Designing a nanobody against ClpS

The target was ClpS, the ATP-dependent Clp protease adapter protein from Mastigocoleus: MSVETIEKRSTSRKIAPRYRVLLHNDPFNSMEYVVQVLLTTVPSLTQPQAVSIMMEAHTSGVALVITCALEHAEFYSETLKENGLTSTIEPED

The starting binder was a nanobody (VHH): QVKLEESGGGLVQAGGSLRLSCAASGSTFDIGHMGWFRQAPGKEREFVADIFFTFDVAYYADSVKGRFTIYRDNYKNTVYLQMNSLKPEDTAVYYCNAGGKGTREDYWGQGTQVTVSS

This is the structural model for those sequences.
């Protein structure tokens, strides 16, 4: 009788590859515009987080926006680029 | 056209405090953020702190976090930098900077000297 020998789905323990969404320095757009685009593109960001990301990119050349699954990273990065910002993604590992 | 005037610099012993002020005058209605940079002799100008008016958010360089506080007067185009626990490495000319709301225009003050003696 193989009642309830249903194996635990190991897929719930599989770690999906994660990607970093990066924002690069922007010499063209105003700082306020960059912050607004970040807030509208990545809804999980707070205002202080978005300001920090913009200022890090401004002062250091690049900043981490968010780390997430590939499909979301591609969406965020493409949306940032559609709004005139410079963004790339890279594997976390 | 915006003019920035710094004040409050001077000589102070290590561990002491100073408060810098920067008053903006002229066509100030489009200022979106104001802040401070500093430059020590022989070094590049470095960011210290900025405050964004639209978001009411302050941002600090790591070297000054916890020691410096930037804030503004809600009824004036004036920002202040409260500098506590000053160190000799804080010695520099401090420049006020203002940036336009929705533009890349930047304005700079003439600077105020801060000297921290050991």
């Amino acid at each position: 009788m193989s009642v309830e020998t249903i194996e635990k789905r190991s897929t719930s323990r599989k770690i999906a590859p994660r990607y970093r969404v990066l924002l690069h320095n922007d010499p063209f757009n105003s700082m306020e515009y960059v912050v607004q685009v970040l807030l509208t593109t990545v809804p999980s960001l707070t205002q202080p987080q978005a300001v920090s990301i913009m200022m890090e990119a401004h002062t250091s050349g690049v900043a981490l926006v968010i780390t997430c699954a590939l499909e979301h990273a591609e969406f965020y990065s493409e949306t940032l680029k559609e709004n005139g910002l410079t963004s790339t993604i890279e594997p976390e590992d | 056209q915006v003019k920035l005037e710094e004040s409050g610099g001077g000589l102070v012993q290590a561990g002491g405090s100073l408060r810098l002020s920067c008053a903006a005058s002229g066509s100030t209605f489009d200022i979106g953020h104001m802040g401070w940079f500093r430059q020590a002799p022989g070094k590049e100008r470095e960011f210290v702190a900025d405050i964004f008016f639209t978001f009411d958010v302050a941002y600090y360089a790591d070297s000054v976090k916890g020691r410096f506080t930037i804030y503004r007067d809600n009824y004036k185009n004036t920002v202040y930098l409260q500098m506590n626990s000053l160190k000799p490495e804080d010695t520099a000319v401090y420049y006020c900077n203002a940036g336009g709301k929705g533009t890349r225009e930047d304005y700079w003050g003439q600077g105020t000297q801060v000297t921290v003696s050991s």

Residues are numbered sequentially along each chain, without an antibody numbering scheme. All structures and outcomes here came from a structural model, so they are plausible predictions that no experiment has checked.

The site comprised a loop of the target around Pro27 to Ser30 and an adjoining helical surface, where Met31, Val35, Val51, Met54 and Met55 offered nonpolar side chains beside the acidic Glu32. The binder's CDR2 covered much of that surface with Phe52, Phe55, Val57 and Tyr59. Its framework Phe47 rested on target Met55, His33 of CDR1 on Met31, and Arg104 of CDR3 on the loop. Each variant was made from the working design, the best one so far, and compared with it.

1. Changing the binder's histidine 33 to aspartate gave a large predicted loss. The histidine had lain against target Met31, whereas the variant could not be placed on the target with confidence. Aspartate is short and negatively charged, so it was probably a poor neighbour for both the nonpolar Met31 and the acidic Glu32. His33 stayed.

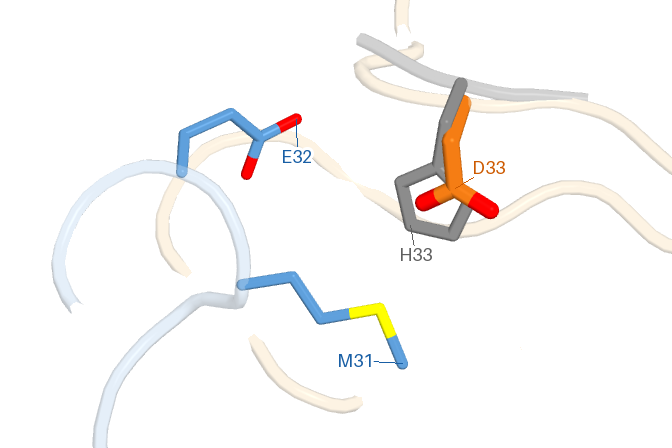
Histidine 33 to aspartate near Met31 and Glu32, with the old side chain in gray, the new one in orange and the target's residues in blue. Each close-up shows one of several predicted models, with close polar atoms joined by dashes; the text goes by what most predictions agree on, which may be fewer bonds.

2. Substituting glycine 100 to leucine, in CDR3, was predicted to weaken binding greatly. The glycine had only grazed target Glu32, and the model found no reliable pose with leucine. So faint a contact did not explain the loss, although replacing a glycine can restrict the shapes available to a loop. The working design was unchanged.

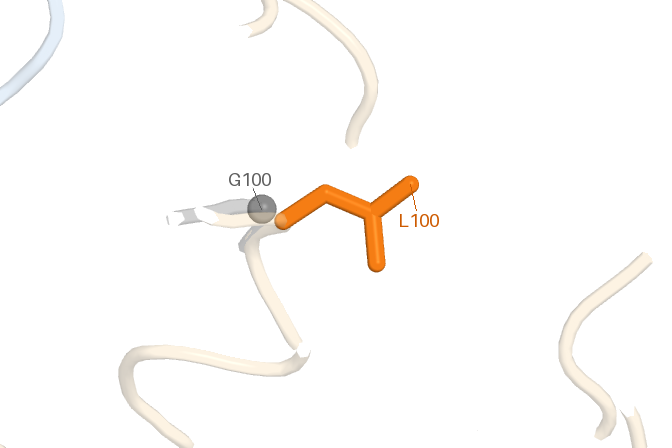
Glycine 100 to leucine, with the variant laid onto the earlier design's pose and no target residue close enough to draw.

3. The variant taking histidine 33 to asparagine was inferior by the score. Where the histidine ring had packed against target Met31, the smaller amide hardly reached it. Asparagine resembles aspartate without the charge, so the two results together suggested that lost packing was costly and that a negative charge added to the cost. His33 was retained.

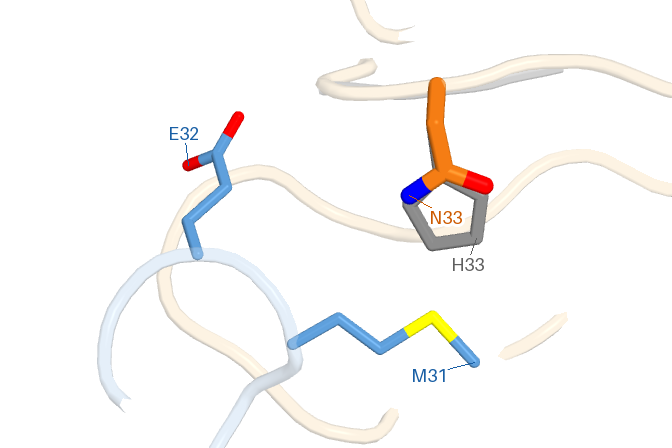
Histidine 33 to asparagine, shown with target Met31 and Glu32.

4. With glycine 100 changed to lysine, predicted binding was weaker. The glycine's faint contact with target Glu32 gave way to an uncertain pose. A lysine might be expected to pair with a nearby glutamate, but opposite charges help only when the backbone lets them meet, and there was no dependable evidence of that here. The substitution was discarded.

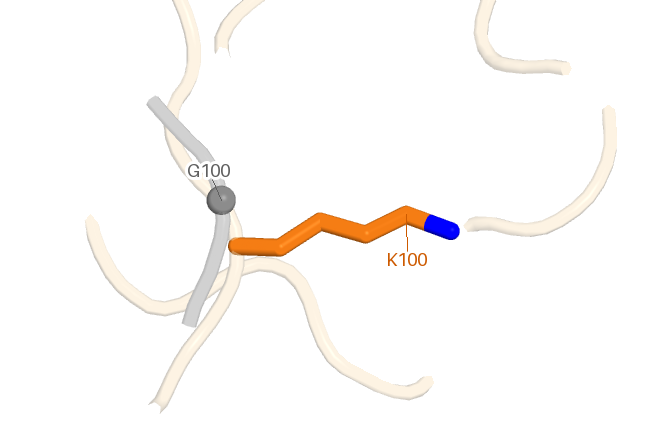
Glycine 100 to lysine, with no target residue near enough to be drawn.

5. Substituting glycine 102 to asparagine, also in CDR3, produced a predicted gain. The glycine had brushed target Ser30 and Glu32, and the asparagine brushed only Ser30, so no new contact accounted for the result. One possibility was that a residue less flexible than glycine steadied the loop. Asn102 entered the working design.

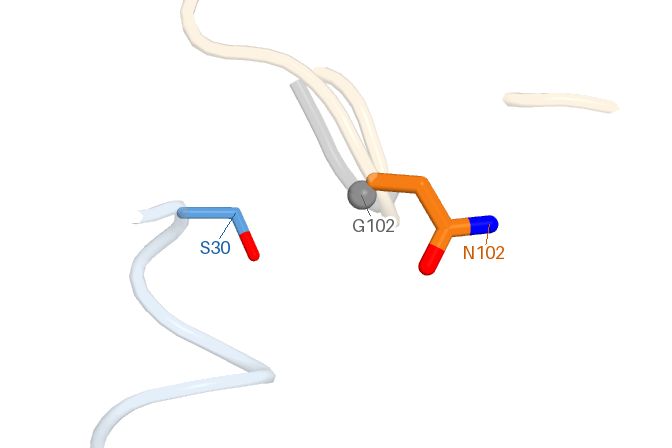
Glycine 102 to asparagine beside target Ser30.

6. Glycine 100 to leucine, now made in the presence of Asn102, was predicted to strengthen binding. In this background the glycine had no consistent contact with the target, and the leucine touched Ser30 only lightly. The same substitution had been a large predicted loss in variant 2, and the two parent designs differed only at position 102. The positions therefore seemed coupled, perhaps through the shape of CDR3, showing that an outcome can depend on the surrounding sequence. Leu100 was carried forward.

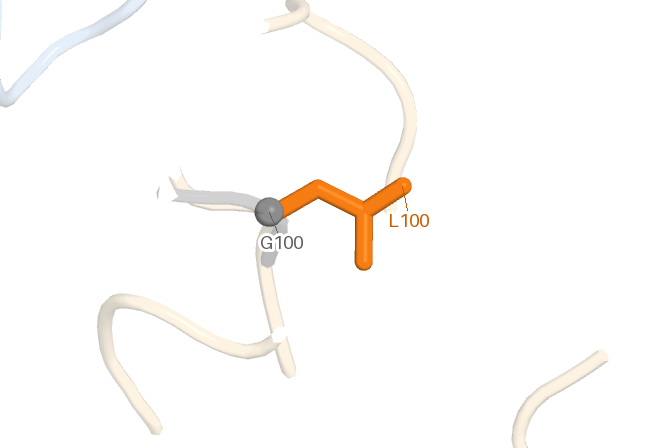
Glycine 100 to leucine in the Asn102 background, with no target residue within drawing distance.

7. Changing aspartate 50 to tyrosine, in CDR2, made predicted binding much stronger. The aspartate had scarcely met target Met55, while the tyrosine packed against both Met31 and Met55. Methionine's flexible, sulfur-containing side chain fits well against aromatic rings, and removing a charge from beside this nonpolar patch probably helped too.

The interface also shifted elsewhere. The binder's His33 gained hydrogen bonds to target Glu32 through its backbone and side chain, while binder Thr54 lost its hydrogen bond to that glutamate and binder Phe55 lost its packing on target Gln36. The gain may thus have reflected this rearrangement as well as the ring's own contacts. Tyr50 joined the working design.

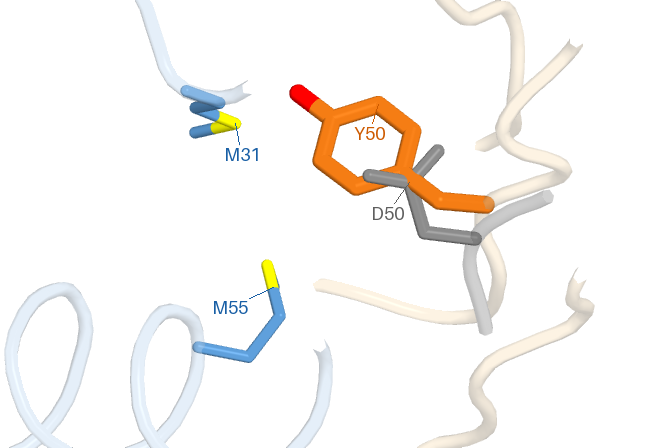
Aspartate 50 to tyrosine, shown with target Met31 and Met55.

8. Substituting the binder's phenylalanine 55 to tryptophan left predicted binding about the same. Both rings lay against target Glu32, Val35, Leu39 and Gln47. The larger ring found no additional partner, which suggested that phenylalanine already covered the useful surface. Phe55 remained.

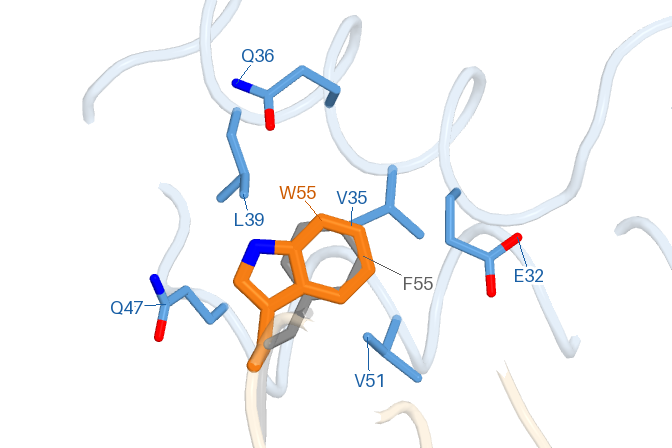
Phenylalanine 55 to tryptophan among target Glu32, Val35, Gln36, Leu39, Gln47 and Val51.

9. The variant with tyrosine 50 changed to tryptophan was level with the working design by the score. Tryptophan packed on target Met31 and Met55 just as tyrosine had. The methionines appeared to favor a broad aromatic face, with no particular need for the tyrosine hydroxyl. Tyr50 was kept.

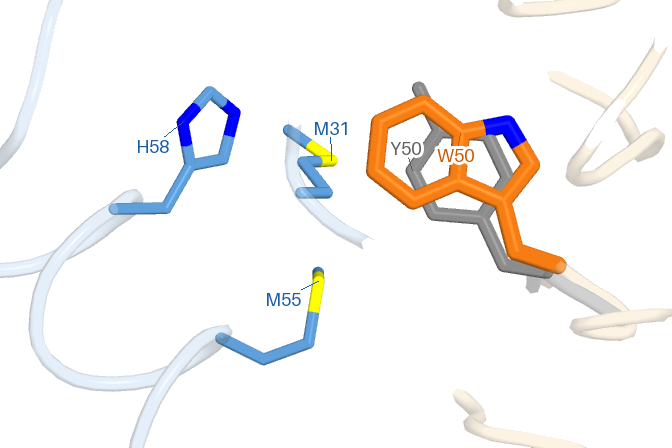
Tyrosine 50 to tryptophan, with target Met31, Met55 and His58.

10. Changing the binder's glycine 32 to threonine, in CDR1, brought a large predicted loss. The glycine had lain at the edge of contact with target Glu32, and the variant had no trustworthy pose. Threonine branches close to the backbone, so it may have crowded the loop or disturbed the neighbouring His33, which was hydrogen bonded to that glutamate. Gly32 stayed.

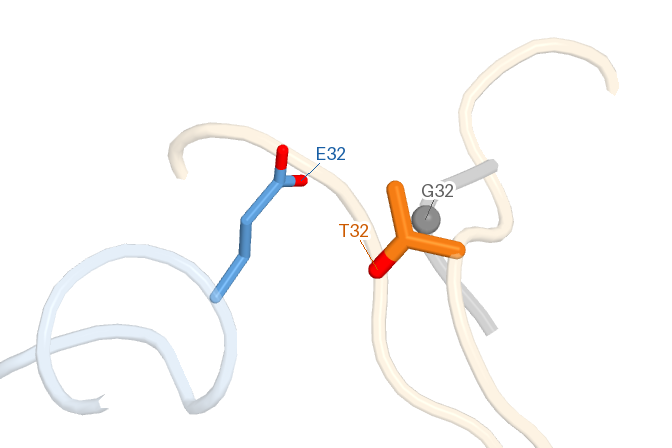
Binder glycine 32 to threonine near target Glu32.

11. With glycine 32 changed to arginine, predicted binding was far weaker. Again the light contact with target Glu32 was replaced by an uncertain placement, even though arginine's charge complements glutamate. The similar result with two very different side chains suggested that this position needed glycine's small size or backbone freedom. The working design kept its glycine.

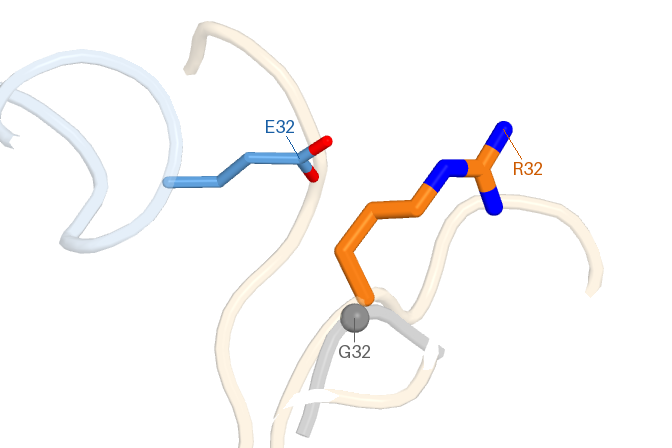
Binder glycine 32 to arginine near target Glu32.

12. Substituting asparagine 102 to leucine gave neither a clear predicted gain nor a loss. Either side chain only skimmed target Ser30. Nearby, the binder's Arg104 gained a hydrogen bond to target His58 and lost its packing on Asn29. Since a nonpolar residue served as well as the amide, the benefit in variant 5 may have come mainly from replacing glycine. Asn102 was retained.

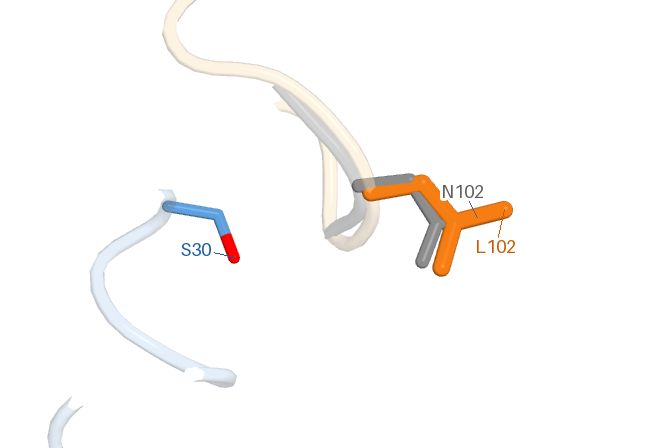
Asparagine 102 to leucine beside target Ser30.

13. Lysine 101 to arginine, in CDR3, made little difference to predicted binding. Both residues formed a backbone hydrogen bond to target Ser30 and packed against Glu32. A backbone bond can survive a change of side chain, and both of these side chains are long and positive, which probably made them interchangeable. Lys101 remained.

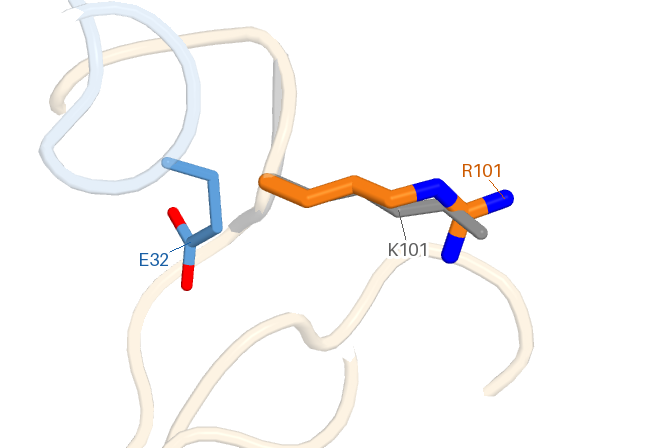
Lysine 101 to arginine, shown with target Glu32.

14. Changing histidine 33 to arginine was roughly neutral by the score. Arginine preserved the packing on target Met31 and exchanged histidine's hydrogen bonds to Glu32 for a salt bridge, while binder Arg104 gained a hydrogen bond to the backbone of target Asn29. The new interactions apparently only balanced those given up. Unlike aspartate and asparagine, tested in an earlier background, arginine seemed to offer the same reach to Met31 as histidine. His33 stayed.

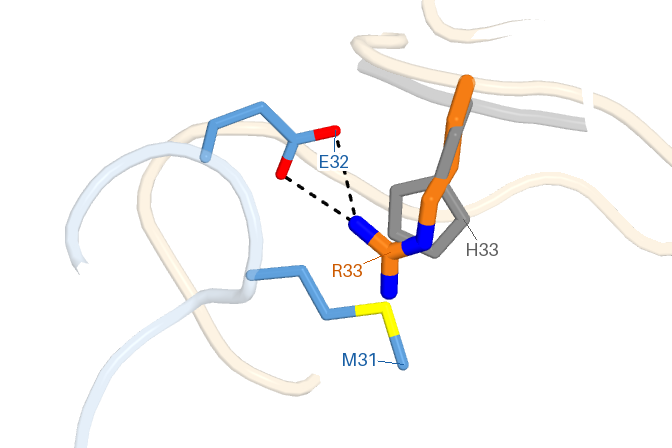
Histidine 33 to arginine, with target Met31 and Glu32.

15. Predicted binding was essentially unchanged by substituting threonine 103 to valine, in CDR3. These residues have nearly the same shape, and each made only glancing contact with target Ser30. The threonine hydroxyl therefore seemed to contribute little. The substitution was not adopted.

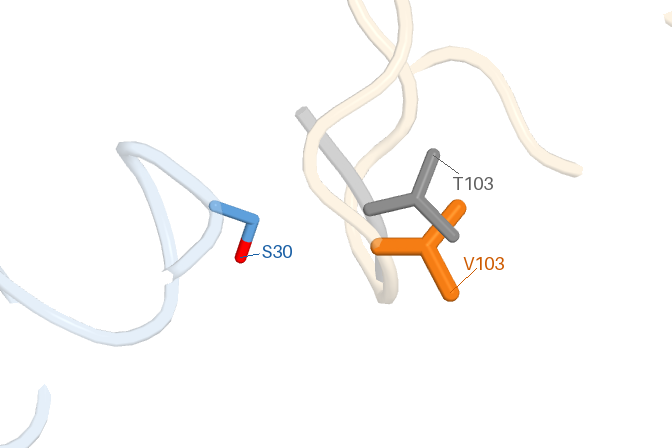
Threonine 103 to valine beside target Ser30.

16. Changing leucine 100 to tyrosine had no appreciable predicted effect. In the current pose, both side chains just brushed target Ser30 and Glu32. With Asn102 present, this position apparently tolerated bulk without turning it into close packing. Leu100 was kept.

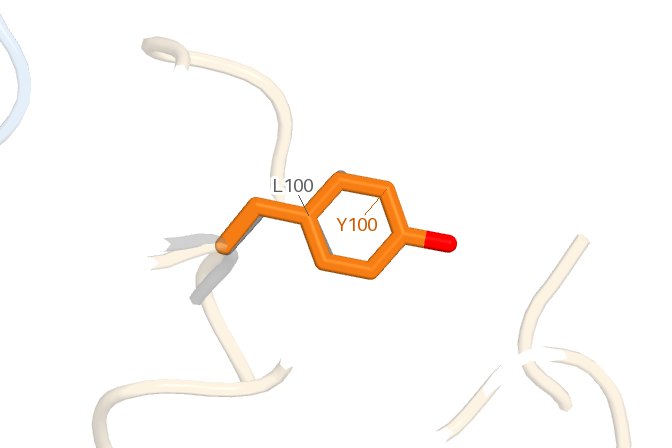
Leucine 100 to tyrosine, with no target residue close enough to appear.

The best design overall was variant 7, which combined aspartate 50 to tyrosine, glycine 100 to leucine and glycine 102 to asparagine. It was far superior to the start by the score, and its interface was modelled with confidence.

Its sequence was: QVKLEESGGGLVQAGGSLRLSCAASGSTFDIGHMGWFRQAPGKEREFVAYIFFTFDVAYYADSVKGRFTIYRDNYKNTVYLQMNSLKPEDTAVYYCNAGLKNTREDYWGQGTQVTVSS

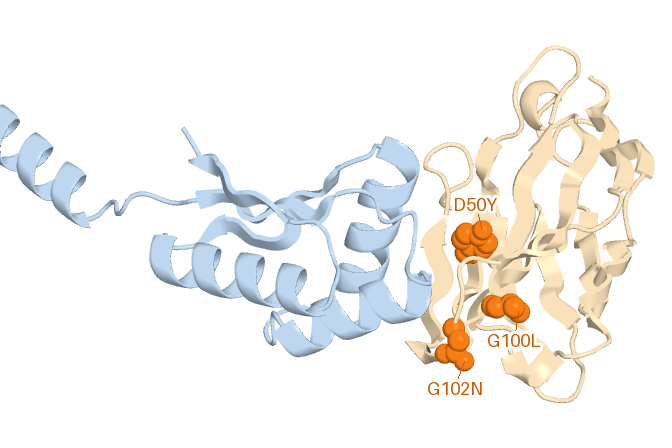
The whole final complex, with the target in pale blue, the binder in pale orange and the side chains that differ from the start as orange spheres.

Taken together, the predictions favored aromatic cover for the target's Met31 and Met55, with tyrosine or tryptophan at binder position 50. Binder Phe47, Phe52, Val57 and Tyr59 completed the packing on the helical surface, and Arg104 held the target's loop from Asp26 to Asn29, although none of these was varied. Phenylalanine sufficed at binder position 55, against target Val35 and Leu39.

Around target Glu32, the predictions favored histidine or arginine at binder position 33, able to pack on Met31 while bonding to the glutamate. Lysine or arginine suited position 101, whose backbone bonded to target Ser30. In CDR3 they favored asparagine or leucine at 102 and, with Asn102 in place, leucine or tyrosine at 100, probably for loop shape more than contact. They disfavored aspartate at binder position 50, short polar or acidic residues at 33, replacement of Gly32, and a long or bulky side chain at 100 while 102 was still glycine.